User: The target is a tail fiber assembly protein from Wohlfahrtiimonas, and the binder is a nanobody.

Target sequence: MKTKHFKDKNNNLFGIIIHKENAETWESEIQEDWTEITIEEARDIANPPLTQEELDAQKEAENQAFLASETRRTNDAITVLDDAIEFELATNEEMVQHKELRKYRLMLSRVPNQETWLLNPVWPICPEFFKPKE

Starting nanobody: QVQLVETGGGLVQPGGSLRLSCAASGFTFSSATMGWARQVPGKGLEWVSYIYPDGTTRYQDSVKGRFTISRDNAKSTVYLQMNSLKPEDTAVYYCATLNYPGGTSAARVSWGQGTQVTVSS

Modelled complex:
């Protein structure tokens, strides 16, 4: 099974499938402004691989977003527990959770201080009771 | 703009089966030739199968009798049913369209981003 690949000056992609019916005529279908390319070149023009810079930028953006989201989620949970403690409604379990969440929040706040931030942070361990449901 | 999205890849044992799907948009699907190509590790990219608008199919010799290409024009989707998988079928599989503008035999080509198929014990 044979297919020839081409591009024009604007990187539009073209192909000619070679089969029995066009085996002697397929070359006449090549347009004058086409350059023959490999199938790999055609795929890469259609789907340019991300540069390492672009991959790193994606990872950095993901890390910033995760820190912001996790910090907000943790702050919201602490705020509810702050109220429970202030009004003397907190259970013993909630007192333990409050302490664990405040430690987690502190560790999150230090992630940007890591030498490996922004690209390769080491995340603090999320308390088991606080892990998101799947 | 033409979009092709492959799904259905994964890890499978030798002798197993997988079905790949390619959801298409941005062109008249029913009039396009659809195809699957694969990048085998250490080898070049190669065409695996085509399906024409009239439903006629073509296959690479190494997959004949094991792979079946099909299309569902109502869903703008092309499929590749892969049976009796072998370790040499391990590859990234790409969906592609060959869309023939106005009465020419030269097709305008678009490519998906690919889906990984791994056949290993």
């Amino acid at each position: 099974m044979k297919t020839k690949h081409f591009k024009d000056k604007n990187n539009n992609l073209f192909g000619i499938i070679i089969h029995k019916e066009n085996a002697e005529t397929w070359e006449s279908e090549i347009q004058e402004d086409w350059t023959e390319i490999t199938i790999e070149e055609a795929r890469d023009i259609a789907n340019p691989p991300l540069t390492q810079e672009e991959l790193d930028a994606q990872k950095e953006a993901e890390n910033q977003a995760f820190l912001a989201s996790e910090t907000r989620r943790t702050n919201d949970a602490i705020t509810v527990l702050d109220d429970a403690i202030e009004f003397e409604l907190a259970t013993n379990e909630e007192m333990v959770q409050h302490k664990e969440l405040r430690k987690y929040r502190l560790m999150l706040s230090r992630v940007p201080n890591q030498e490996t931030w922004l690209l390769n942070p080491v995340w603090p361990i999320c308390p088991e009771f606080f892990k998101p449901k799947e | 703009q033409v979009q092709l999205v492959e799904t259905g890849g994964g890890l499978v044992q030798p002798g197993g089966s997988l079905r790949l799907s390619c959801a298409a948009s941005g062109f008249t699907f029913s009039s396009a030739t659809m195809g699957w190509a694969r990048q085998v590790p250490g080898k070049g990219l190669e065409w695996v199968s085509y399906i024409y608008p009239d439903g006629t199919t073509r296959y690479q010799d190494s997959v004949k009798g094991r792979f079946t290409i099909s299309r569902d024009n109502a869903k703008s989707t092309v499929y590749l049913q892969m049976n009796s998988l072998k370790p040499e079928d391990t590859a990234v599989y790409y969906c592609a369209t060959l869309n023939y503008p106005g009465g020419t035999s030269a097709a305008r080509v678009s490519w998906g981003q690919g889906t990984q198929v791994t056949v290993s014990s």

What site does the nanobody cover?

Expert: It lies over the target's strands at T3, H5 and N12 to I17, and a helix carrying I39, R43 and A46. The nanobody's CDR3 runs alongside target L13 to G15, while its framework meets the helix. Numbering is sequential along each chain, with no antibody scheme. All structures and binding effects here are predicted rather than measured.

User: The first trial is A107->L in the nanobody. What happens?

Expert: A107, in CDR3, hydrogen-bonds backbone to backbone with target G15. The variant ranks lower than the parent sequence, meaning the best design so far, and alanine stays. The leucine variant cannot be placed reliably on the target, so its contacts are unknown. A larger side chain probably has little room where the backbones meet.

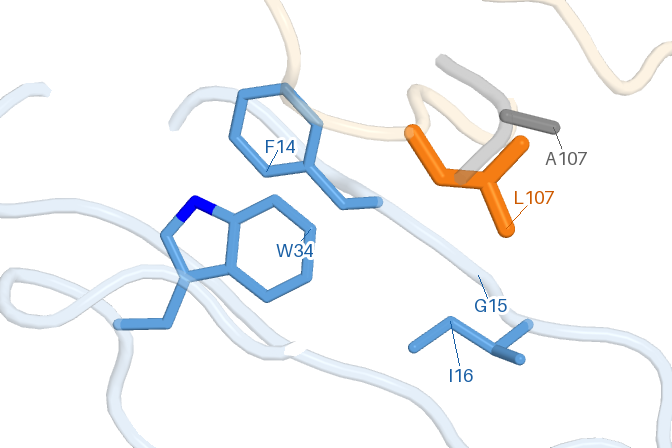
A107->L overlaid on the parent's pose near target F14, G15 and W34, with the old side chain gray, the new one orange and target residues blue. Only one of the repeated predictions is pictured each time, with dashes for its possible hydrogen bonds; the text counts only contacts that most of the models share.

User: What about its neighbour, R108->S?

Expert: R108 hydrogen-bonds to target N12 and rests against N12 and F14. The ranking hardly moves, and the edit is not kept. Serine only grazes target L13 and F14, which suggests that arginine's contacts contribute little.

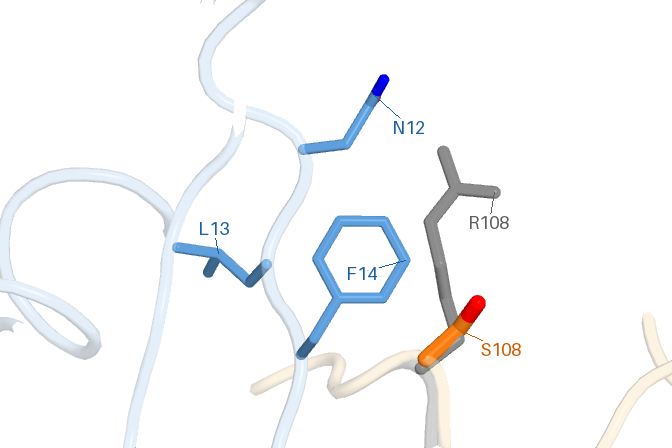
R108->S beside target N12, L13 and F14.

User: How does V109->Y fare?

Expert: V109, also in CDR3, pairs its backbone with target L13 and nestles against L13 and F14. Tyrosine ranks far lower, so valine remains. No dependable pose emerges. The ring is probably too bulky for this spot and may disrupt the backbone pairing.

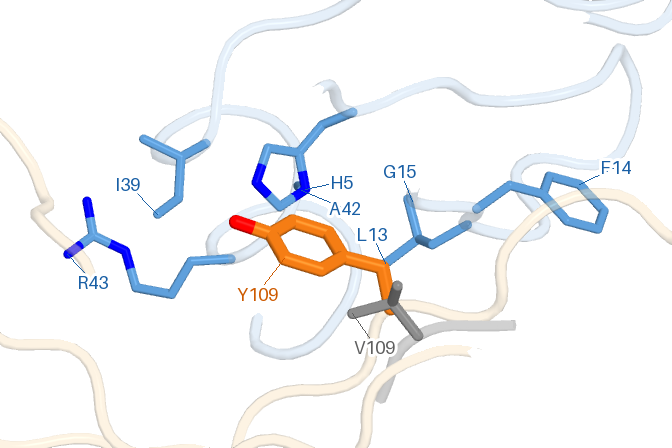
V109->Y overlaid on the parent's pose among target L13, F14, I39 and R43.

User: And R58->E, in CDR2?

Expert: R58 only brushes target M1, I17, I18 and H19. This variant ranks higher and becomes the parent sequence. Glutamate settles against target M1. That modest contact explains little, but removing a long, positive side chain near the target's amino terminus may help.

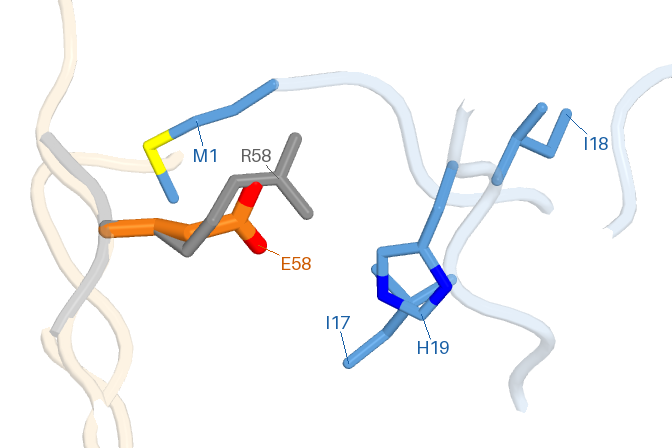
R58->E with target M1, I17, I18 and H19.

User: What does L98->F do?

Expert: L98, in CDR3, leans on target I17. With phenylalanine the design ranks higher, and the edit is carried forward. The ring reaches target T3 and G15 as well as I17, though binder Y52 loses touch with I17. A broad, nonpolar face probably covers these strands better, especially where glycine leaves space.

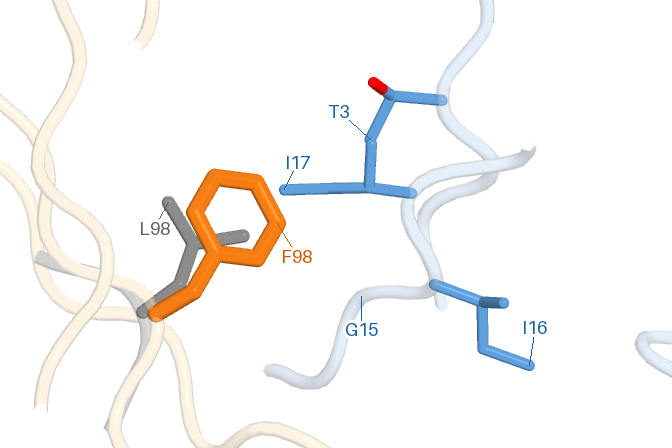
L98->F near target T3, G15, I16 and I17.

User: How about P101->L?

Expert: P101, in CDR3, has no consistent contact with the target. Leucine ranks higher and joins E58 and F98 in the parent sequence. It lies against target F14 and W34, aromatic partners well suited to a nonpolar side chain. Further along the loop, binder T104 now meets target E29, and binder S105 gains a hydrogen bond to target N22 and a backbone hydrogen bond to E29. Replacing proline may let the loop settle differently, so the benefit could come from packing, loop shape or both.

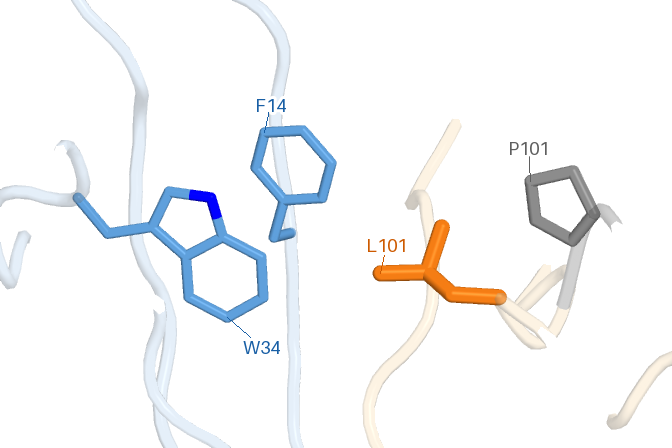
P101->L by target F14 and W34, with the earlier binder overlaid on the new pose.

User: On that parent, what comes of R108->L?

Expert: R108 still hydrogen-bonds to target N12 and touches N12 and F14. The variant ranks about level with the parent sequence, which stays as it is. Leucine keeps only the F14 contact, so the bond to N12 again looks dispensable.

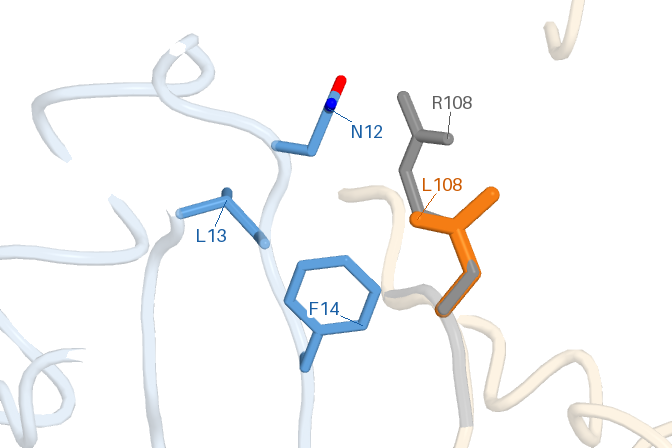
R108->L alongside target N12, L13 and F14.

User: What is the effect of F98->K?

Expert: F98 covers target T3, G15 and I17. Lysine ranks lower, so phenylalanine is retained. K98 reaches only I17, and binder Y52 regains its own contact there, much as when position 98 was leucine. A flexible, charged chain seems a poor substitute for a ring on this largely nonpolar patch.

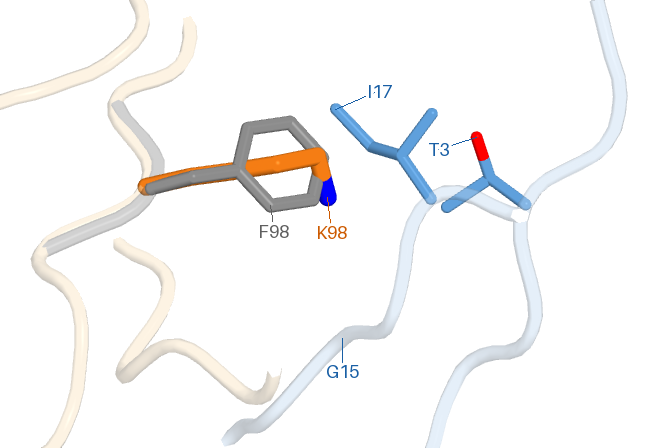
F98->K with target T3, G15 and I17.

User: And S105->N?

Expert: S105, in CDR3, hydrogen-bonds to target N22 and E29, with a backbone hydrogen bond to E29 as well. The rank is essentially unchanged, and serine stays. Asparagine keeps the backbone bond and sits against E29, but the other bonds disappear, as does binder T104's contact with E29. Those interactions apparently add little, or the new packing offsets their loss.

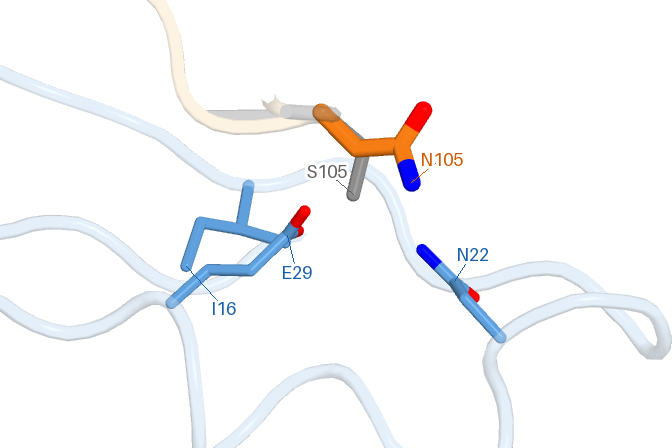
S105->N near target I16, N22 and E29.

User: Where does R108->N land?

Expert: It replaces the arginine that contacts target N12 and F14. It ranks about the same and is not adopted. Asparagine touches F14 alone, as leucine does, so polarity seems to matter little here.

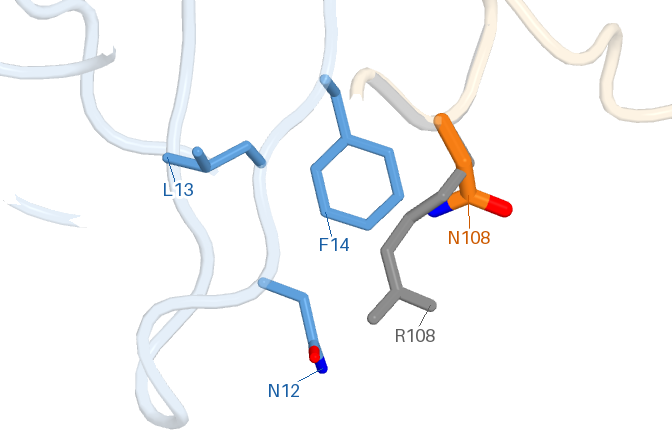
R108->N next to target N12, L13 and F14.

User: What happens with E58->L?

Expert: E58 rests on target M1. Neither version clearly outranks the other, and the parent sequence keeps glutamate. Leucine makes only glancing contact with M1. Since a neutral residue does about as well, the earlier gain probably owes more to losing arginine than to adding negative charge.

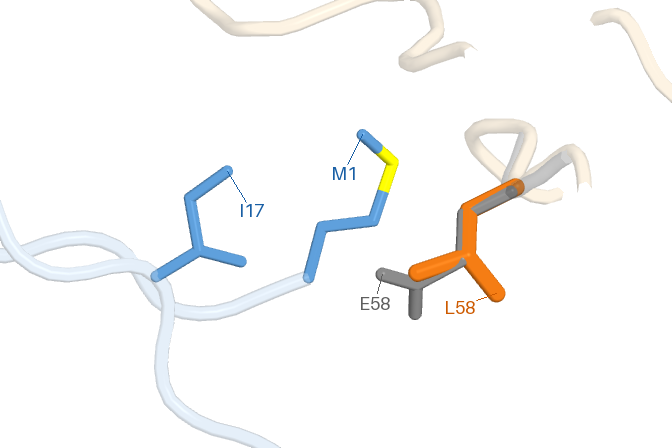
E58->L beside target M1 and I17.

User: How does F98->Y compare?

Expert: The parent's phenylalanine spans target T3, G15 and I17. Adding the hydroxyl makes the design rank lower, and the edit is dropped. Tyrosine still meets G15 and I17 but leaves T3. It hydrogen-bonds to target H5, while binder W47 loses its bond to that histidine. The hydroxyl may simply displace an existing partner while paying a cost for leaving water.

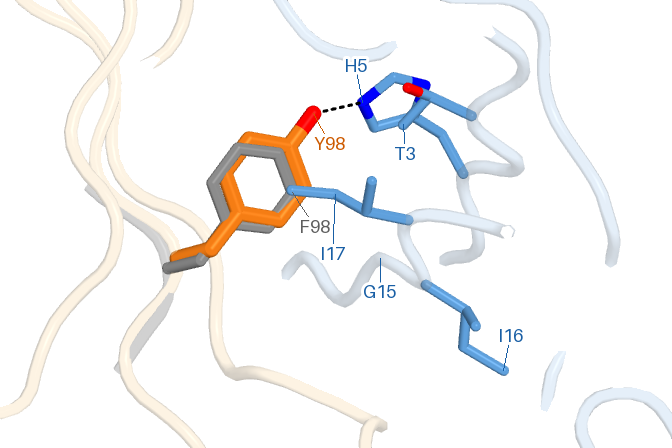
F98->Y among target T3, H5, G15 and I17.

User: What about R108->Y?

Expert: Arginine lies against target N12 and F14, hydrogen-bonding to the former. Tyrosine leaves the ranking much as it is, so the parent sequence stands. The ring contacts F14 alone, and an aromatic partner for that residue appears to offer no advantage from this position.

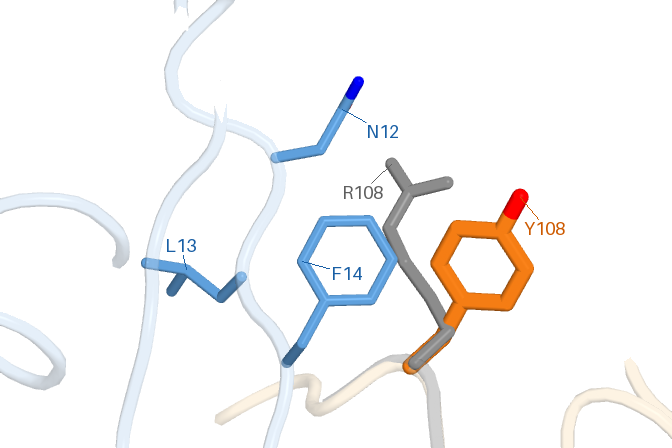
R108->Y with target N12, L13 and F14.

User: How does S105->T turn out?

Expert: Serine is hydrogen-bonded to target N22 and E29. The result is a near tie, and the edit is not carried forward. Threonine preserves those bonds, including the backbone one, and presses against N22, while binder T104 gains a hydrogen bond to E29. Extra polar contacts may bring little here because water can satisfy the same groups.

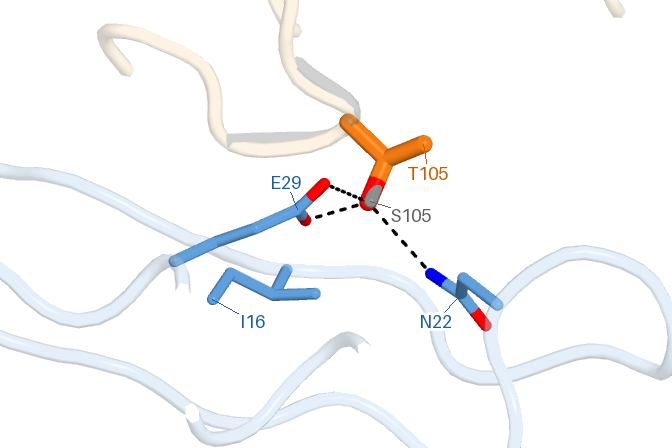
S105->T by target I16, N22 and E29.

User: And Y50->F?

Expert: Y50, in CDR2, sits against target M1 and I17 and hydrogen-bonds to T3. Phenylalanine ranks on a par with it, so tyrosine remains. The new ring touches M1, T3 and I17 without that bond. Binder W47 leaves target H5 to contact M1 and T3, hydrogen-bonding to T3, and binder F98 loses its T3 contact. W47 may be compensating for the missing hydroxyl. The result also suggests that touching T3 is not the whole reason F98 is favored.

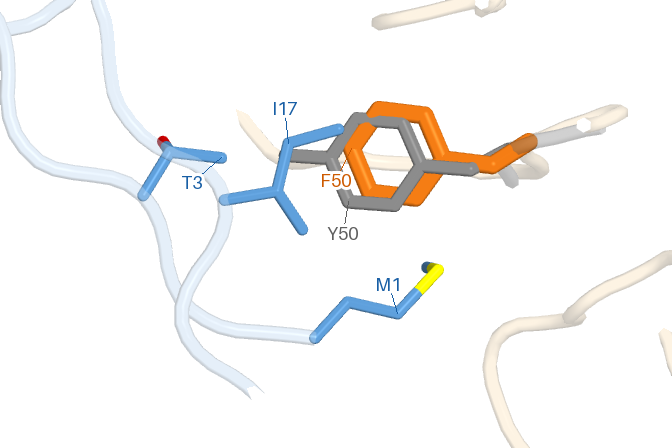
Y50->F near target M1, T3 and I17.

User: Which design is best overall?

Expert: The one carrying R58->E/L98->F/P101->L. It ranks far higher than the starting nanobody, and its interface is predicted with confidence.

Its sequence: QVQLVETGGGLVQPGGSLRLSCAASGFTFSSATMGWARQVPGKGLEWVSYIYPDGTTEYQDSVKGRFTISRDNAKSTVYLQMNSLKPEDTAVYYCATFNYLGGTSAARVSWGQGTQVTVSS

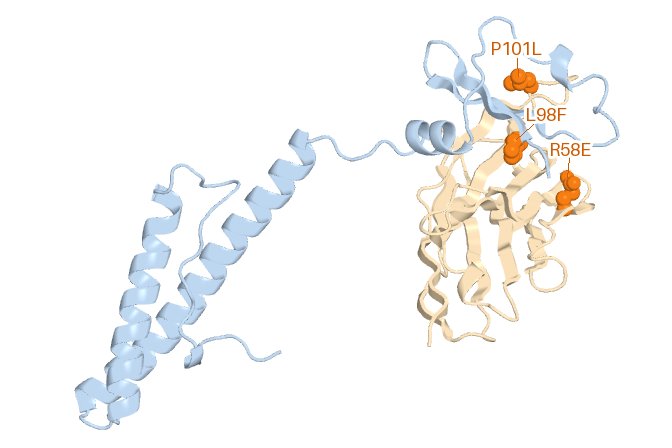
The whole final complex, with the target pale blue, the binder pale orange and the side chains changed by R58->E/L98->F/P101->L as orange spheres.

User: What does this target want from a binder?

Expert: The predictions favor a CDR3 that pairs its backbone with target G15 and L13 through compact residues, alanine at 107 and valine at 109. Around that pairing they favor nonpolar cover: phenylalanine at binder 98 over target G15 and I17, and leucine at binder 101 against target F14 and W34.

In the modelled complex, framework residues L45, W47, Y94 and W111 lay large side chains against the target helix, and binder Q39 and Y94 hydrogen-bond to target R43, though no trial tests these positions.

Other binder positions look more tolerant. Position 108 accepts small, polar, aliphatic and aromatic replacements, 105 takes serine, threonine or asparagine, 50 takes tyrosine or phenylalanine, and 58 does about equally well with glutamate or leucine. The predictions argue against added bulk at 107 or 109, a lysine or a ring hydroxyl at 98, and arginine at 58. Across these edits, they reward close nonpolar fit more than extra hydrogen bonds.